Student: How can a small helical binder grip a surface that mixes glycine-rich loops, charged groups and scattered nonpolar side chains? The target is archaeal large ribosomal subunit protein uL5.

Its sequence is: MEQVTKQNPMRNVRIAKVTVNIGLGESGERLQKAYQLVEELTGAKPVYTKAKKSIKEFDVRKGAPIGVMVTLRDEKAEEFLKRVLAAVNYKIKASSFDKHGNVSFGIAEHVVIPGTRYDPEVGIFGLDVAITFERPGFRVSRRKRQKSRIPDSVRVRKEEAMKFLTENFGVTIV

The starting minibinder, with 70 residues, is: MTRVQRYVEKFRRYFRRLLRRRRDPVARARLRELIAELAKFENMESFLRVKYVLLNRLMNFLFFHDDDDQ

Backbone model:
């Protein structure tokens, strides 16, 4: 059997998904504009998100559509991520990574994303982008009863996610 | 206090309440950033613009960091 000298692709960290969210806290015309914006920005059909709790202080009712989100995978996720990283000058704070390397960052005004233009009818929105990482091919086998502990060797670590973004996307961790 | 300043103070109190209840270090770091950002809005003239921006910040936070236990 050959001695394998190439990297094992099943150990390589990759992007599982990129999640885009615009939260507004209200329904109506602005929400519809945000939906249009996310679809235009990402090329994918978003969904409306509903409030999980009432917040009387800000006139939010449980169950009301108050935001827009979309999940991007594979090539769409990577292409979109390149554009939004330019909008944050390729800087991501170390404090934004969780222990599994998942990270989110905000873009205060969507118009700073390359390839966008200001449209006064749409207005300006802030959006959040989250990156979820994975190792391909790993899954926990399920039987009738199984302990749900996932080994550390399967989980993506914070340092690996940072290295991935630095090496593949030119990110500076701050 | 102006109308804008009262509205910003409403968000400051709410973010501080969230910070007291959160244990997740990522959520806590984000809340501290949001609280620090509030000073930028205190002297703005447009109430409606401040309202939309701050609601947008809060709802974005809740989408990713909502739900402590219980």
């Amino acid at each position: 059997m050959e001695q394998v000298t190439k990297q094992n692709p099943m150990r390589n960290v990759r992007i599982a998904k990129v999640t885009v969210n615009i939260g507004l806290g209200e329904s109506g015309e602005r929400l519809q504009k945000a939906y249009q914006l996310v679809e235009e920005l990402t090329g994918a059909k978003p969904v409306y998100t509903k409030a999980k709790k009432s917040i009387k202080e800000f006139d939010v009712r449980k169950g009301a559509p108050i935001g827009v989100m979309v999940t991007l995978r594979d090539e769409k996720a990577e292409e979109f991520l390149k554009r939004v990283l330019a909008a944050v000058n390729y800087k991501i704070k170390a404090s934004s990574f969780d222990k599994h390397g998942n990270v989110s960052f905000g873009i205060a005004e969507h118009v700073v994303i390359p390839g966008t233009r200001y449209d006064p009818e749409v207005g300006i929105f802030g959006l959040d982008v989250a990156i979820t990482f994975e190792r391909p091919g790993f899954r926990v086998s399920r039987r009738k009863r199984q302990k749900s502990r996932i080994p550390d060797s399967v989980r993506v670590r914070k340092e690996e996610a940072m290295k991935f973004l630095t090496e593949n996307f030119g990110v500076t961790i701050v | 206090m102006t109308r804008v300043q009262r509205y910003v103070e409403k968000f400051r109190r709410y973010f501080r309440r969230l910070l007291r209840r959160r244990r997740d270090p990522v959520a806590r770091a984000r809340l501290r950033e949001l609280i620090a950002e509030l000073a930028k809005f205190e002297n703005m003239e447009s109430f409606l613009r401040v309202k939309y921006v701050l609601l947008n910040r809060l709802m974005n936070f809740l989408f990713f960091h909502d739900d402590d236990d219980q």

Tutor: It has to cover nonpolar surface while finding partners for any polar groups it takes away from water. The structures and binding effects here, however plausible, are computed rather than measured. Each trial is compared with the baseline, meaning the best design so far.

Student: Does binding survive methionine in place of Phe11?

Tutor: Yes, and it is predicted to improve greatly. Both side chains reach from helix 1 to the target's Phe58. With methionine there, the binder's Tyr7 also meets that ring, and its Leu55 reaches target Leu24 and Gly25. A flexible chain may let its neighbours settle better than a rigid ring does. The swap enters the baseline.

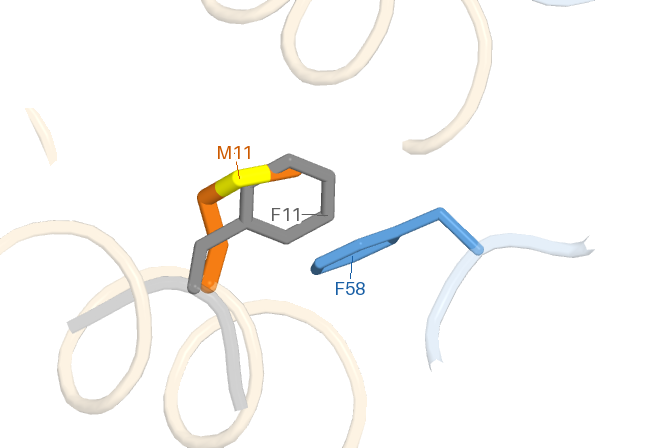
Methionine in place of Phe11 beside target Phe58, with the old side chain gray, the new one orange and the target blue. Only one of the repeated predictions is pictured each time, with dashes for its possible hydrogen bonds; a bond that most other predictions lack is treated as absent in the text.

Student: How does affinity change with phenylalanine in place of Arg17, histidine in place of Asn60 and leucine in place of Phe64?

Tutor: Predicted affinity falls sharply, so the baseline stays. Position 17 loses its salt bridge to target Glu57. On helix 3, histidine lacks Asn60's hydrogen bonds to the target's Asn21 and the backbone of Gly23 and Gly126, while leucine only grazes the strands that Phe64 covers. Any of these losses could contribute.

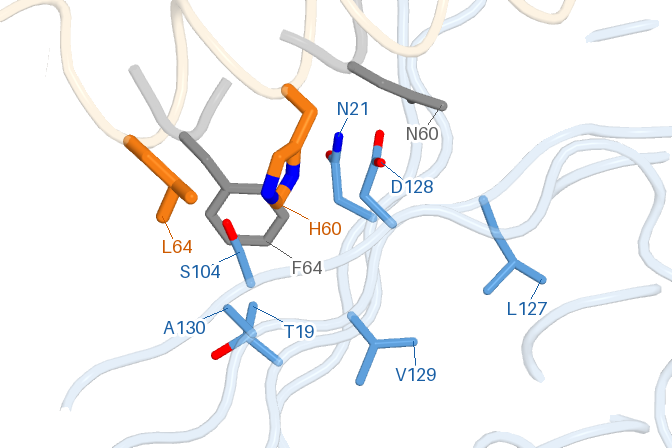
Histidine in place of Asn60 and leucine in place of Phe64, near target Asn21, Asp128 and Ala130.

Student: Would threonine in place of Asn60 compromise the binder's hold?

Tutor: Yes, severely in the prediction, and it is dropped. Threonine still bonds to the target's Gly23 backbone and rests against Asp128, but the bonds to Asn21 and Gly126 disappear. A short hydroxyl side chain apparently cannot span the partners that an amide can.

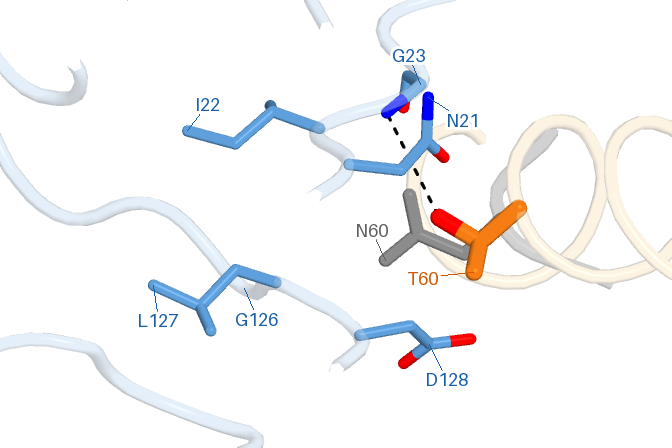
Threonine in place of Asn60, among target Asn21, Gly23, Gly126 and Asp128.

Student: With alanine in place of Phe63, would binding suffer?

Tutor: No, modelled binding improves. The helix 3 ring lies against target Asn21 and Met69, which alanine hardly reaches, but the binder's Phe64 now adds contact with target Ser104 and Val129. Removing one bulky group may help its neighbour seat itself. Ala63 is carried forward.

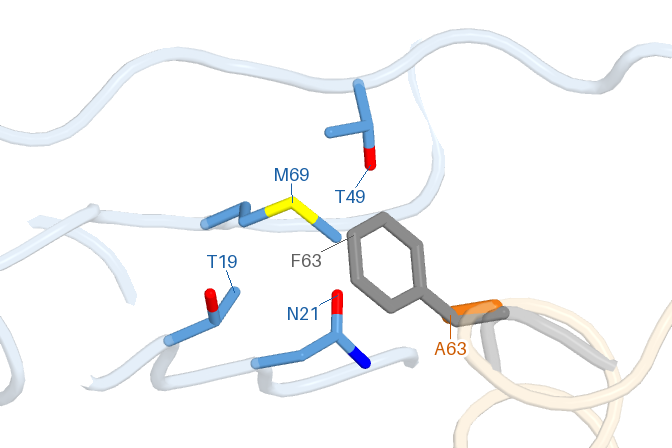
Alanine in place of Phe63, near target Asn21 and Met69.

Student: Tell me what happens with serine in place of Ala29, tyrosine in place of Asn56 and glycine in place of Asn60.

Tutor: The computed interaction loosens greatly, and none is kept. Position 29, on helix 2, only brushes target Ser95 either way. On helix 3, Tyr56 bonds through its backbone to target Gly23 but lacks asparagine's bond to Gly126, and Gly60 gives up that position's hydrogen bonds. Losing these polar links is a plausible cause, though the swaps cannot be separated.

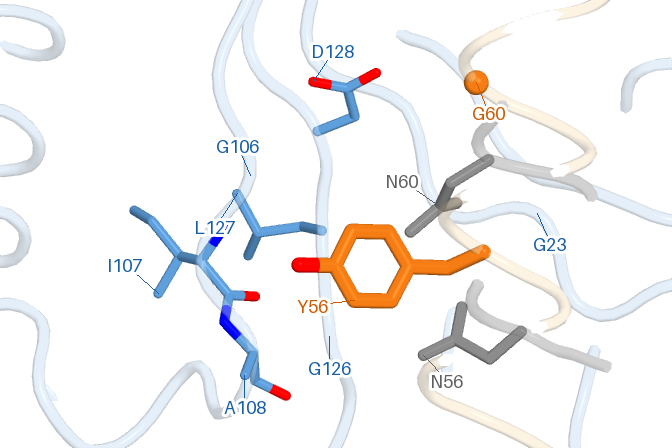
Tyrosine in place of Asn56 and glycine in place of Asn60, near target Gly23, Gly126 and Asp128.

Student: Does binding survive phenylalanine in place of Met11, lysine in place of Leu55 and phenylalanine in place of Met59?

Tutor: Yes, it is predicted to stay about the same. On helix 3, Lys55 trades contact with target Leu24 and Phe58 for a bond to the Gly25 backbone and a salt bridge to Glu26. Phe59 keeps methionine's partners and adds target Ile55 and Phe58, while binder Tyr7 leaves that ring. Gains may offset the return of Phe11. The baseline is unchanged.

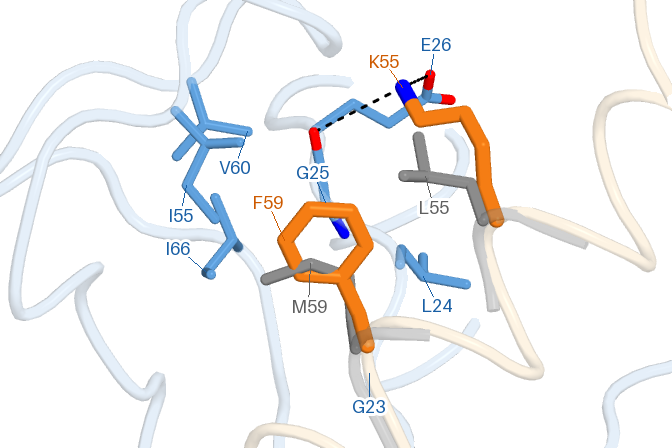
Phenylalanine in place of Met59 and lysine in place of Leu55, near target Gly25, Glu26 and Ile55.

Student: How does tyrosine in place of Val26 change affinity?

Tutor: It is expected to lower it greatly, so valine stays. From helix 2, valine touches target Ser96 and Asp98. Tyrosine keeps both, adds Phe97 and hydrogen-bonds to Ser104, so the contacts do not explain the loss. The large ring may simply be hard to accommodate.

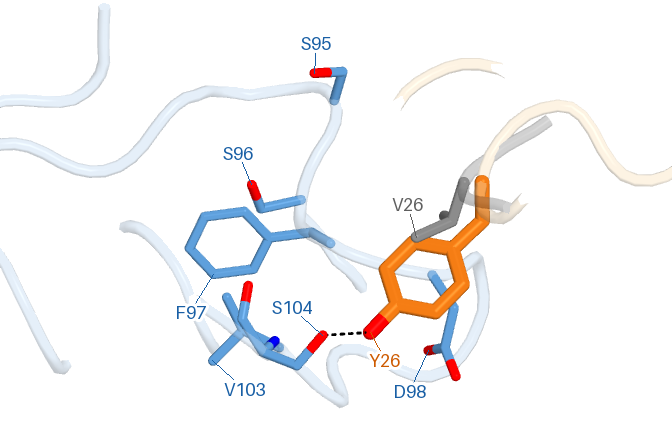
Tyrosine in place of Val26, beside target Ser96, Phe97, Asp98 and Ser104.

Student: Would leucine in place of Val26, glutamine in place of Ala29 and valine in place of Asn60 compromise the hold?

Tutor: Yes, the modelled hold is far weaker, and all are discarded. Leu26 loses target Ser96, and Gln29 still scarcely reaches Ser95. The binder's Val60 touches target Asp128 but has no polar side chain for hydrogen bonding. That fits the earlier losses at position 60, though leucine may share the blame.

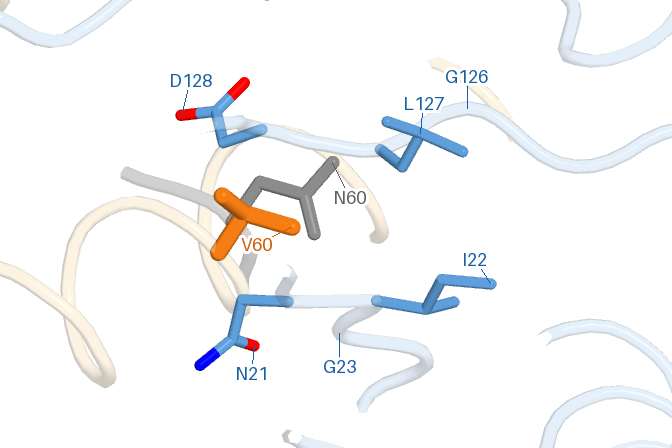
Valine in place of Asn60, among target Asn21, Gly23, Gly126 and Asp128.

Student: With valine in place of Met59, would binding suffer?

Tutor: Yes, predicted binding weakens, so methionine remains. It stretches across the target's Gly23, Leu24, Gly25, Val60 and Ile66, whereas valine reaches only Gly23 and Ile66. Binder Leu55 also loses target Leu24. This patch seems to need a longer side chain.

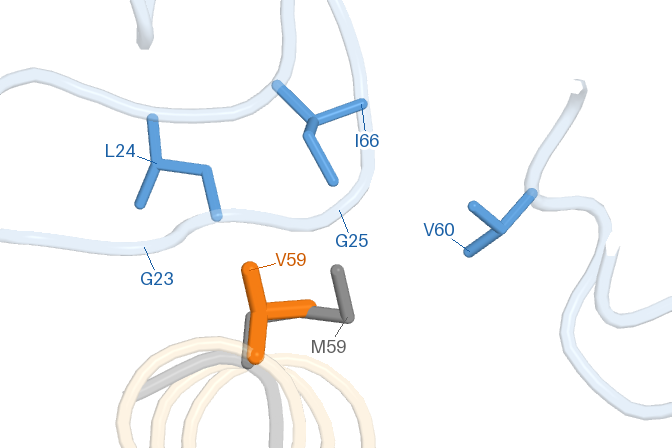
Valine in place of Met59, facing target Gly23, Leu24, Gly25, Val60 and Ile66.

Student: Tell me what threonine in place of Asn60 does now that the baseline carries Ala63.

Tutor: It again loosens the computed interaction greatly and is dropped. Threonine bonds to the target's Gly23 backbone, but merely touches Asn21 and misses Gly126. Touching a polar group appears to be a poor substitute for pairing with it.

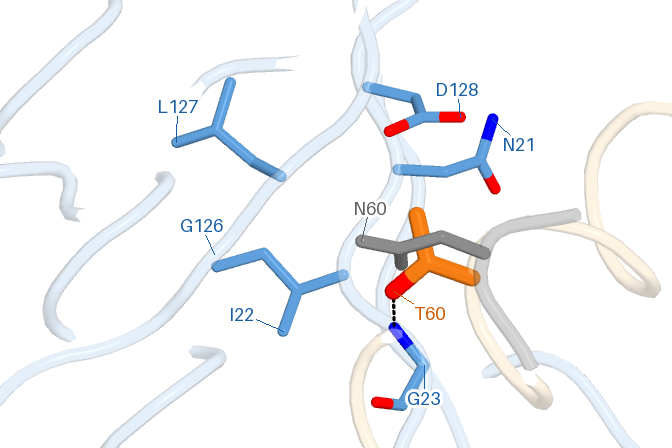
Threonine in place of Asn60, near target Asn21, Gly23 and Gly126.

Student: Does binding survive asparagine in place of Asp24?

Tutor: Yes, essentially intact in the prediction. Neither residue makes lasting contact with the target from this binder loop, which probably explains why the charge matters so little. The baseline keeps Asp24.

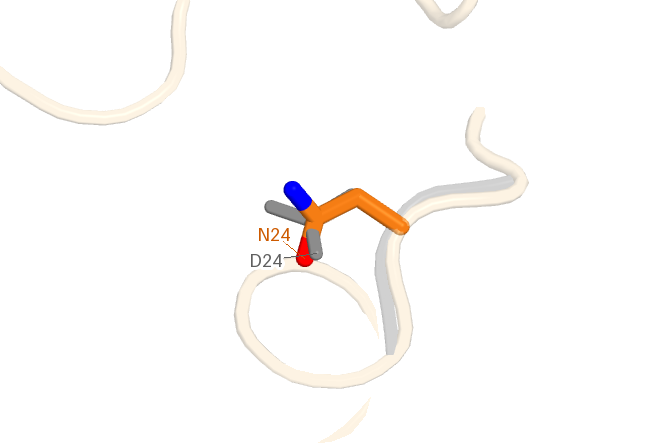
Asparagine in place of Asp24, with no target residue close enough to draw.

Student: How does isoleucine in place of Leu55 change affinity?

Tutor: Expected affinity hardly moves, and leucine stays. Isoleucine loses target Gly25 but still meets Leu24 and Phe58, so a similar nonpolar shape seems to serve equally well.

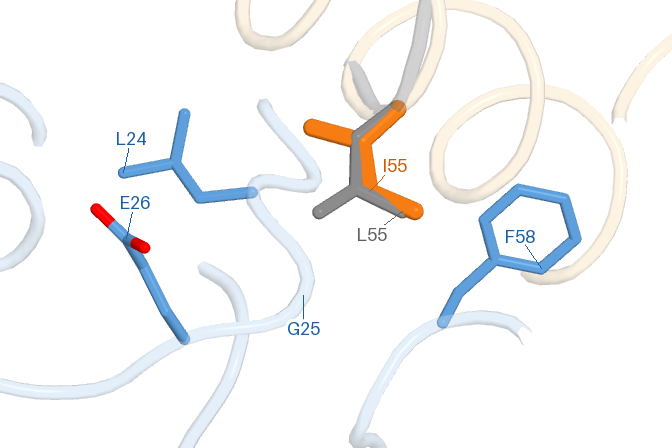
Isoleucine in place of Leu55, beside target Leu24, Gly25 and Phe58.

Student: Would glutamate in place of Arg16, lysine in place of Glu45 and glycine in place of Asp66 compromise the hold?

Tutor: Unlikely; the hold is predicted to tighten. Positions 16, on helix 1, and 45, in a loop, have no stable target partner before or after. In the binder's tail, Gly66 gives up a salt bridge to target Lys53, while Asp67 comes to rest against that lysine. Tail flexibility or redistributed charge might help, but no single swap can take the credit. All three join the baseline.

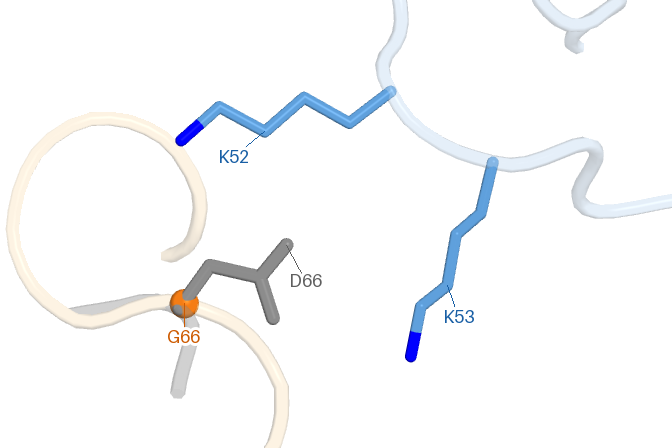
Glycine in place of Asp66, near target Lys52 and Lys53.

Student: With lysine in place of Leu55 on its own, would binding suffer?

Tutor: No, modelled binding holds steady. Lysine loses target Leu24, but lies against Gly25 and Phe58 and hydrogen-bonds to their backbones. Binder Tyr52 also gains bonds to target Arg30 and the Ile124 backbone. These polar gains may just balance the lost packing and the cost of shielding a charge from water. Leu55 remains.

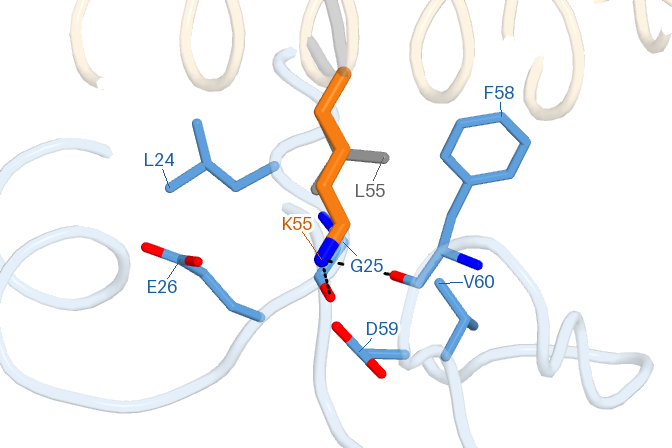
Lysine in place of Leu55, beside target Leu24, Gly25 and Phe58.

Student: Tell me what happens with aspartate in place of Glu33, methionine in place of Leu58 and tryptophan in place of Phe64.

Tutor: The predicted interaction loosens, so the baseline stands. On helix 2, the shorter Asp33 keeps the salt bridge to target Lys93 but no longer lies against it. On helix 3, Met58 still meets target Phe58. Trp64 bonds to target Ser104 but loses Thr19, Asn21, Asp128 and Val129. Poorer coverage of those strands is a possible cause, though it is not isolated.

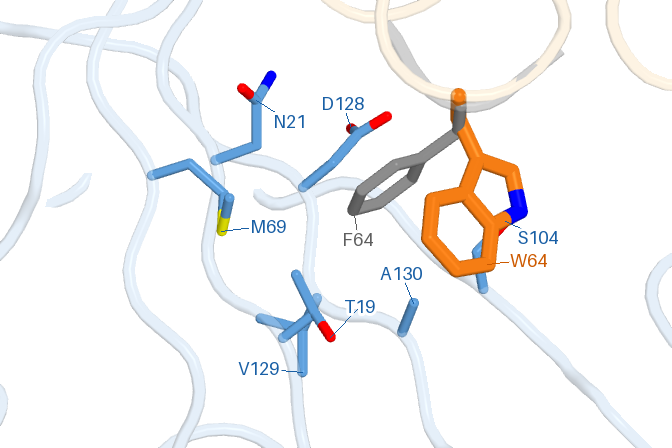
Tryptophan in place of Phe64, near target Thr19, Asn21, Ser104 and Ala130.

Student: Does binding survive tyrosine in place of Val26 on the present baseline?

Tutor: No, it is again predicted to weaken greatly, and valine stays. Tyrosine adds the same contacts with target Phe97 and Ser104, which leaves the loss unexplained. Extra contacts do not guarantee a better fit.

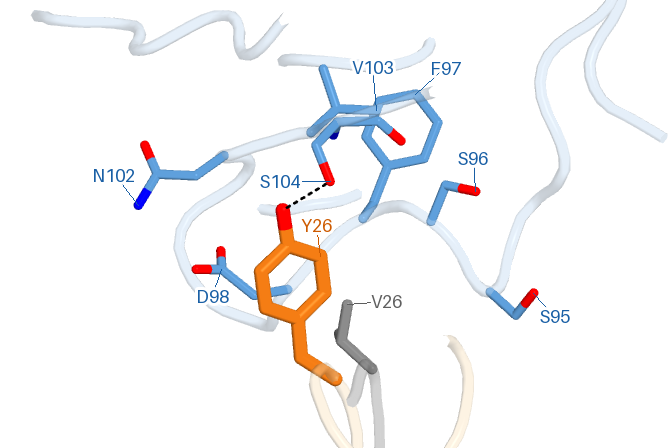
Tyrosine in place of Val26, near target Ser96, Phe97, Asp98 and Ser104.

Student: Which design comes out best overall?

Tutor: The one carrying Met11, Glu16, Lys45, Ala63 and Gly66. Its predicted binding is far better than that of the start, and its interface is modelled with confidence.

Its sequence is: MTRVQRYVEKMRRYFERLLRRRRDPVARARLRELIAELAKFENMKSFLRVKYVLLNRLMNFLAFHGDDDQ

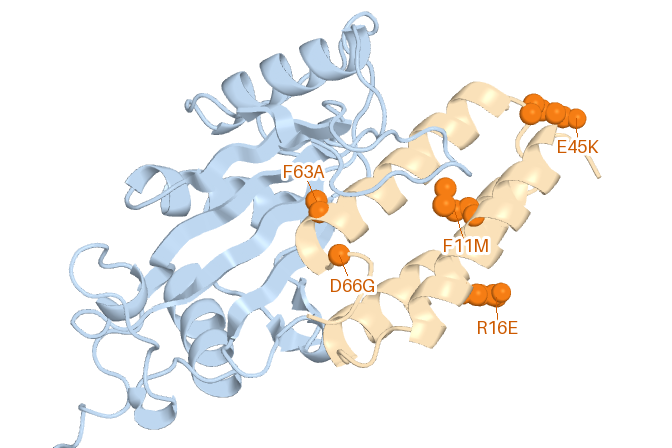
The final complex, with the target pale blue, the binder pale orange and side chains that differ from the start as orange spheres.

Student: What does this target want from a binder?

Tutor: The predictions favor precise polar pairing flanked by well-fitted nonpolar side chains. The clearest preference is asparagine at binder position 60, linking target Asn21 with the Gly23 and Gly126 backbones. Binder Asn56 shares those backbone partners, while Arg17 and Glu33 pair with target Glu57 and Lys93, though none of these three is varied alone.

For packing, they favor flexible methionine at 11 against target Phe58, a long nonpolar side chain at 59, compact valine at 26 and small alanine at 63. Phenylalanine at 64 appears to suit the target's strands, on the evidence of combined swaps. Position 55 accepts leucine, isoleucine or lysine. The predictions argue against replacing the binder's Asn60, shortening Met59 to valine, or putting bulky rings at 11, 26 and 63.